A glutamine in a short helical segment of the target, an HMA domain-containing protein from Pseudomonadota, lies where the two chains of the starting antibody Fv meet. Nearby strands mix hydrophobic and charged side chains. Nothing here was measured: all structures and outcomes come from computational prediction.

Target sequence: MPVFRVDDMTCGHCVSTITKALQATDKDAKVTVDLAQHLVMVEPTEASAQELNDAITEAGYTPVPLQAASVVAEPVQQRGCCGCR

Starting Fv: VH: DVQLQESGPSLVKPSQTLSLTCSVTGDSITSDAWSWIRKFPGNRLEYMGFVDQEGNTNYNPSLKSRISITRDTSKNQYYLDLNSVTTEDTATYYCANNRFDYWGQGTLVTVSA VL: DIVLTQSPATLSVTPGNSVSLSCRASQSVDILLHWYQQKSHESPRLLIKYGNELVSGIPSRFSGSGSGTDFTLSINSVETEDFGMYFCQQIFGRPLTFGGGTKLEIK

Antibody residues are marked heavy or light and numbered sequentially along each chain; unmarked residues belong to the target.

## Mutant 1

Heavy phenylalanine 100, which grazes Gln37, changes to tyrosine, light leucine 32 to threonine and light tyrosine 50 to phenylalanine. Both original light residues touch Leu39, and the tyrosine also meets Arg5 and Leu66. Predicted affinity falls sharply. No reliable binding mode emerges, leaving the cause unresolved.

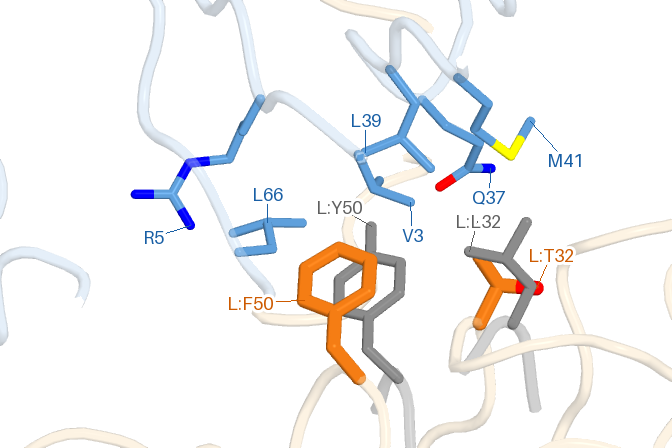
Light tyrosine 50 to phenylalanine and leucine 32 to threonine near Arg5, Leu39 and Leu66, with old side chains gray, new ones orange and target residues blue. Throughout, dashed lines are the polar contacts of just the one model drawn; only those that persist from model to model count as bonds in the text.

## Mutant 2

In CDR-L1, light isoleucine 31, resting against Leu66 and Gln67, changes to leucine. The change is predicted to be neutral and is not kept. Leucine also reaches Ala68 and light Asn52 gains hydrogen bonds to the target backbone, but light Asp30 leaves Met1, perhaps offsetting these gains.

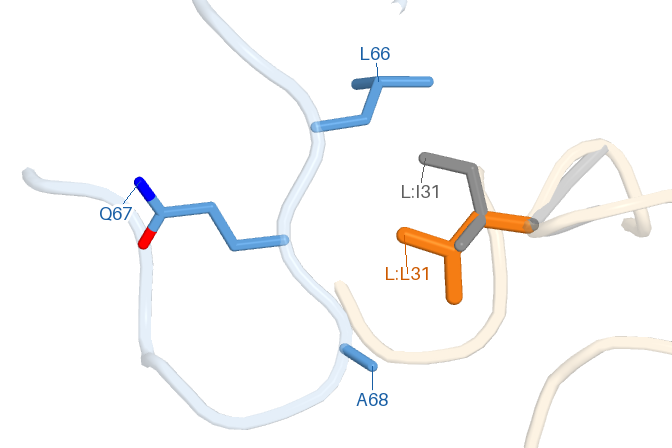
Light isoleucine 31 to leucine beside Leu66, Gln67 and Ala68, with the old binder superimposed on the new pose.

## Mutant 3

Heavy alanine 33, against Ala36, and heavy glutamine 53, hydrogen-bonded to His38 and the Leu35 backbone, both change to phenylalanine. The mutant scores below the current lead. Heavy Phe33 adds contact with Leu35, heavy Phe53 shifts to Thr10 and Cys11, and heavy Glu54 loses Cys11 and Gly12. The new packing probably fails to repay the lost hydrogen bonds.

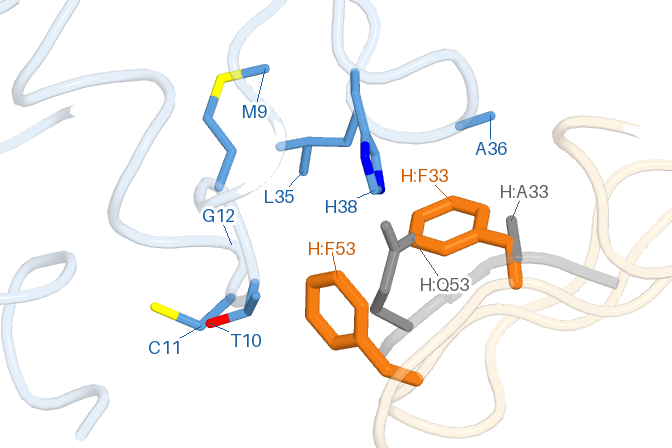
Heavy alanine 33 and glutamine 53 to phenylalanine near Thr10, Cys11, Leu35 and Ala36.

## Mutant 4

In CDR-H3, heavy asparagine 98, whose backbone hydrogen-bonds to Gln37, changes to histidine. Predicted affinity holds about level, and the lead stands. Histidine keeps that bond, adds another and packs against Ala36 and Gln37, but light Leu32 parts from Leu39, possibly cancelling the benefit.

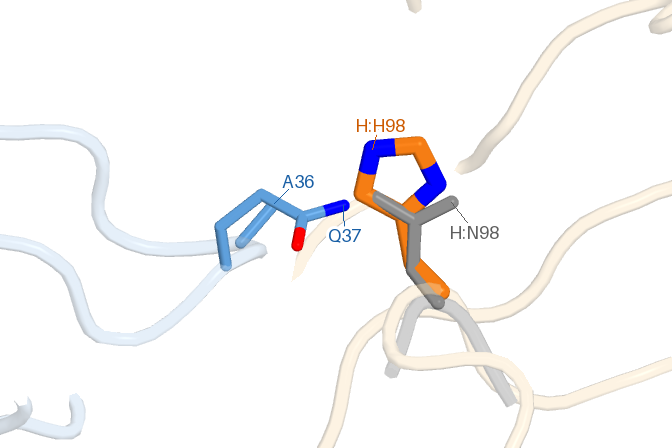
Heavy asparagine 98 to histidine beside Ala36 and Gln37.

## Mutant 5

Heavy phenylalanine 50, on Ala36, changes to arginine, and light leucine 32, on Leu39, to methionine. Heavy arginine 99, which pairs with Asp7 and leans on His38, changes to lysine. The calculation strongly disfavors the combination and finds no dependable pose. Placing a charge against nonpolar Ala36 is one possible cause.

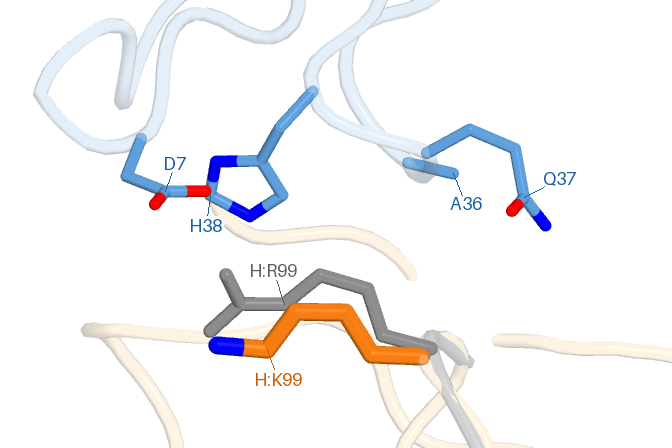
Heavy arginine 99 to lysine near Asp7 and His38, with the mutant superimposed on the earlier pose.

## Mutant 6

Heavy aspartate 32 changes to leucine and heavy glutamine 53 to threonine; both originally hydrogen-bond to His38. Light tyrosine 50, over Arg5, Leu39 and Leu66, changes to alanine. This mutant is expected to be a weaker binder. It docks differently, with the new residues only brushing Thr62, Pro63 and Thr17, plausibly because both chains lose anchoring contacts.

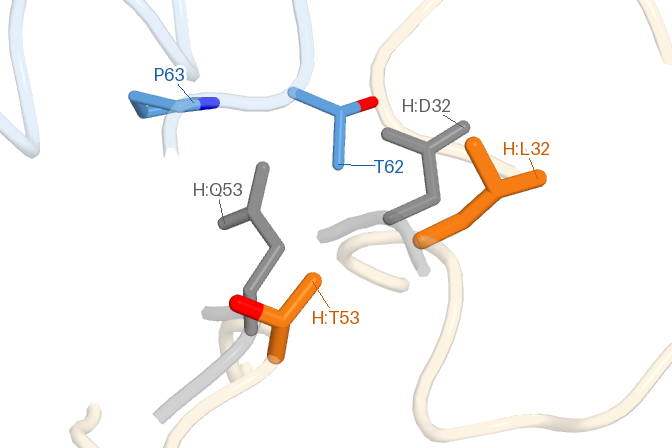
Heavy glutamine 53 to threonine and aspartate 32 to leucine near Thr62 and Pro63, with the old binder superimposed on the new pose.

## Mutant 7

Heavy glutamate 54, touching Cys11 and bonded to the Gly12 backbone, changes to aspartate. Light aspartate 30, on Met1, changes to isoleucine, and light isoleucine 31, on Leu66 and Gln67, to valine. Predicted affinity rises, making this the current lead.

Heavy Asp54 preserves the glutamate's contacts. Light Ile30 spans Met1, Val3 and Gln67, light Val31 retains Leu66, and light Phe92 gains Met41, although light Tyr50 loses Leu39. Better coverage of the hydrophobic strand surface is a likely explanation, but no change is isolated.

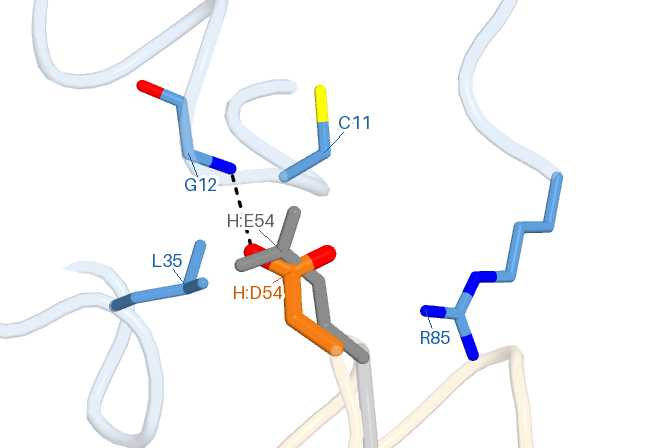
Heavy glutamate 54 to aspartate beside Cys11 and Gly12.

## Mutant 8

Heavy phenylalanine 50, against Ala36, changes to tryptophan, and light leucine 32, now against Val3 and Leu39, to phenylalanine. The pair is predicted to be strongly deleterious. Both keep their partners and light Phe32 adds Leu66, yet light Ile30 loses Gln67 and light Phe92 loses Met41. The larger rings may displace their neighbors.

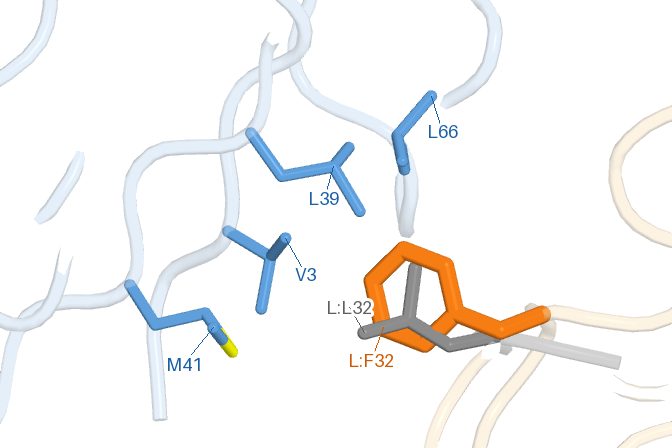
Light leucine 32 to phenylalanine among Val3, Leu39, Met41 and Leu66.

## Mutant 9

The changes are heavy phenylalanine 50 to valine, at Ala36; light tyrosine 50 to arginine, at Arg5 and Leu66; and light phenylalanine 92 to tyrosine, at Met1 and Met41. The mutant scores far below the current lead. Valine scarcely reaches Ala36, light Tyr92 lacks the Met41 contact, and light Arg50 sits next to Arg5. Repulsion there may contribute, as the salt bridge from light Glu53 to Arg5 disappears, along with that from heavy Arg99 to Asp7.

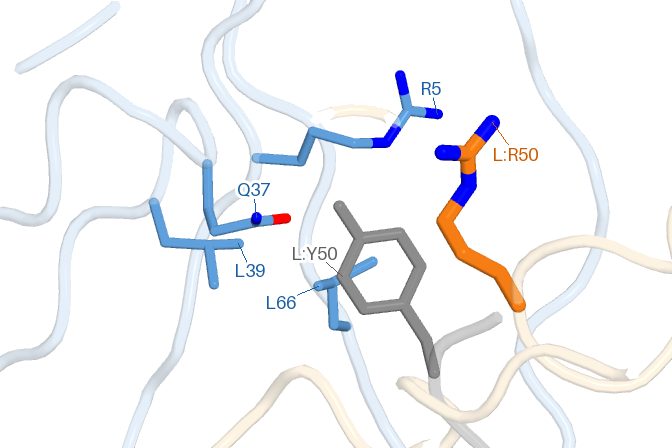
Light tyrosine 50 to arginine near Arg5, Leu39 and Leu66.

## Mutant 10

Heavy glutamine 53, bonded to Leu35 and His38, changes to lysine. Light tyrosine 50, on Arg5 and Leu66, changes to glutamate, and light isoleucine 91, on Gln37, to methionine. Predicted affinity drops steeply, and the docking becomes uncertain. Glutamate could in principle pair with Arg5, but it may not replace the ring's packing.

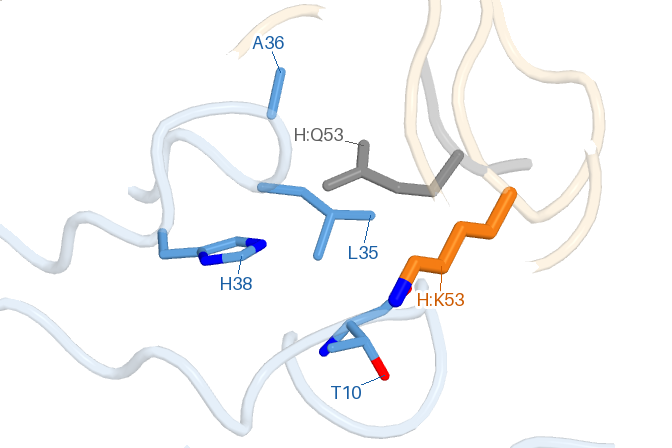
Heavy glutamine 53 to lysine near Leu35 and His38.

## Mutant 11

In CDR-L3, light phenylalanine 92, covering Met1 and Met41, changes to methionine, and light leucine 96, just reaching Gln37, to arginine. The result is heavily disfavored by the calculation. Light Met92 only skims its partners, light Arg96 presses against Gln37, and heavy Asn98 gains Ala36 but loses its bond to Gln37. Lost aromatic packing and crowding may both contribute.

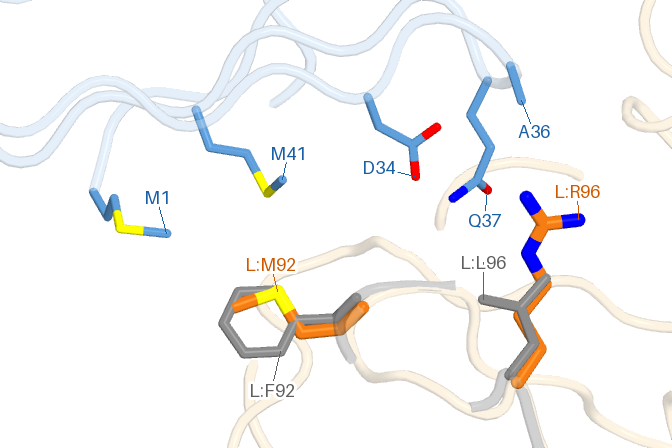
Light phenylalanine 92 to methionine and leucine 96 to arginine near Met1, Gln37 and Met41.

## Mutant 12

Heavy asparagine 98, bonded through its backbone to Gln37, changes to arginine, and light leucine 32, on Val3 and Leu39, to glutamine. A much weaker binder is expected. Without a trustworthy pose, the suggestion that both changes bury polar groups unfavorably remains tentative.

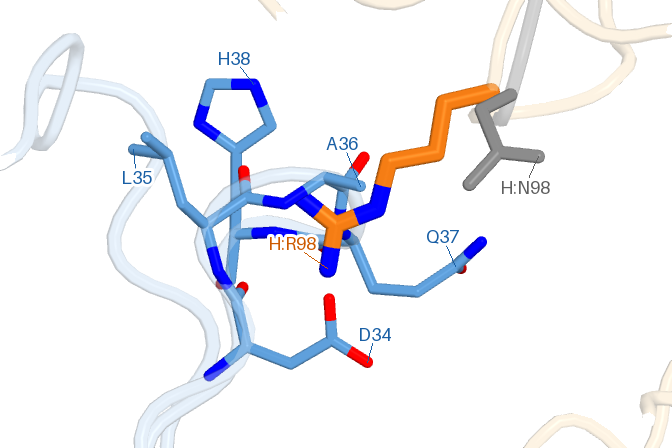
Heavy asparagine 98 to arginine near Ala36 and Gln37, with the mutant superimposed on the earlier pose.

## Mutant 13

In CDR-L3, light arginine 94, salt-bridged to Asp34, changes to tyrosine. This single change is predicted to be beneficial and joins the current lead. Tyrosine both hydrogen-bonds to Asp34 and packs against it, while heavy Asn98 gains Ala36 and heavy Arg99 gains Gln37. A closer fit apparently outweighs the lost ion pair.

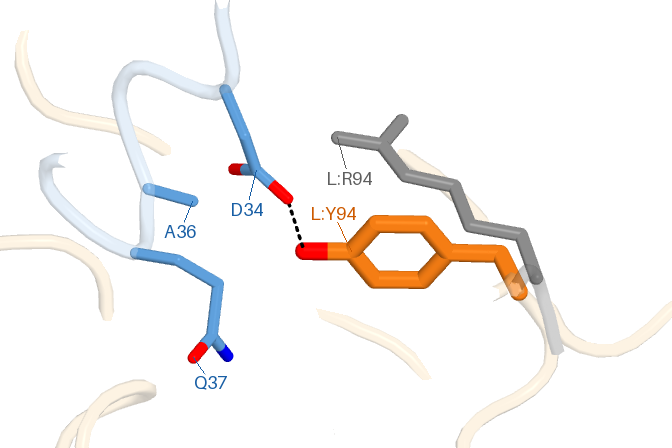
Light arginine 94 to tyrosine near Asp34, Ala36 and Gln37.

## Mutant 14

In CDR-H2, heavy phenylalanine 50, on Ala36, changes to methionine; heavy aspartate 52, grazing Leu35, to alanine; and heavy aspartate 54, engaging Cys11 and Gly12, to lysine. Predicted affinity falls. Methionine retains Ala36, but alanine makes no stable contact, lysine loses the Gly12 hydrogen bond, and heavy Gln53 releases His38. Disruption of this polar network is the likely cost.

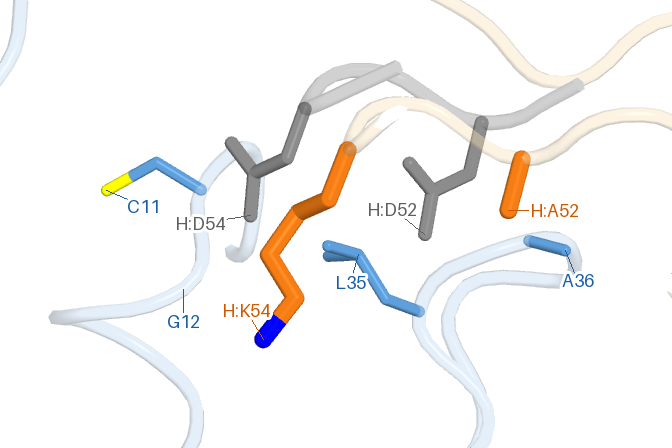
Heavy aspartate 54 to lysine and aspartate 52 to alanine near Cys11, Gly12 and Leu35.

## Mutant 15

In CDR-L2, light glycine 51, which has no consistent target contact, changes to alanine. The mutant scores about level with the current lead and is not retained. Alanine likewise finds no partner, suggesting that its methyl group lies outside the interface.

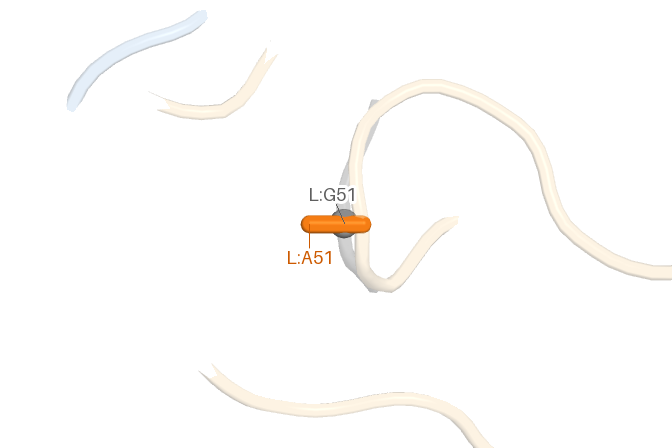
Light glycine 51 to alanine, with no target residue near enough to draw.

## Mutant 16

Heavy phenylalanine 50 and heavy asparagine 98 both change to methionine. Each originally touches Ala36, and the asparagine backbone bonds to Gln37. The calculation favors the pair, which becomes the current lead.

Both methionines contact Ala36, and heavy Met98 also packs against Gln37. That glutamine now bonds to the backbone of light Ile91 instead and loses contact with heavy Arg99. Flexible nonpolar side chains may fit this helix better, although the two contributions cannot be separated.

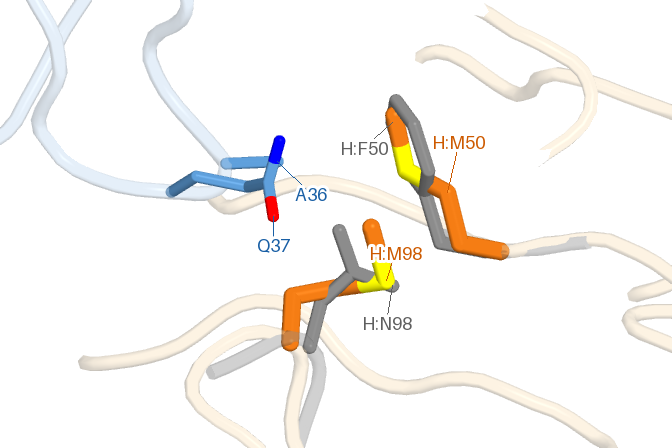
Heavy asparagine 98 and phenylalanine 50 to methionine beside Ala36 and Gln37.

## The resulting interface

Mutant 16 is the best design overall, with predicted affinity far above the start. It carries heavy Met50, Asp54 and Met98, and light Ile30, Val31 and Tyr94.

Final Fv: VH: DVQLQESGPSLVKPSQTLSLTCSVTGDSITSDAWSWIRKFPGNRLEYMGMVDQDGNTNYNPSLKSRISITRDTSKNQYYLDLNSVTTEDTATYYCANMRFDYWGQGTLVTVSA VL: DIVLTQSPATLSVTPGNSVSLSCRASQSVIVLLHWYQQKSHESPRLLIKYGNELVSGIPSRFSGSGSGTDFTLSINSVETEDFGMYFCQQIFGYPLTFGGGTKLEIK

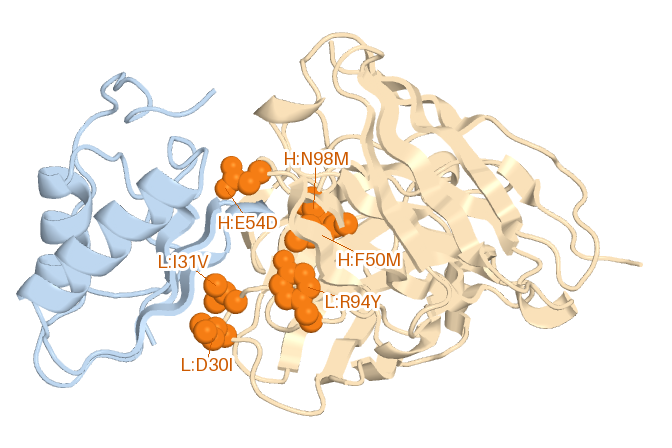
The final complex, with the target pale blue, the binder pale orange and side chains that differ from the start as orange spheres.

At the center, the predictions favor nonpolar packing around Ala36 and Gln37, supplied by heavy Ala33, Met50 and Met98 and light Ile91. Beside Asp34, they prefer tyrosine to arginine at light 94, the only gain traced to a single change. The surface formed by Met1, Val3, Leu39, Met41 and Leu66 suits aliphatic residues at light 30 to 32 and aromatic rings at light 50 and 92. Around the edge, heavy Gln53 and Asp54 hydrogen-bond to the Leu35 and Gly12 backbones, heavy Arg99 rests on His38, and light Glu53 balances Arg5.

The disfavored changes all come in combinations, so the cautions are less certain. The predictions argue against positive charge facing Arg5 or added around Ala36 and Gln37, against replacing light Leu32 or the rings at light 50 and 92, and against giving up the hydrogen bonds made by heavy 53 and 54.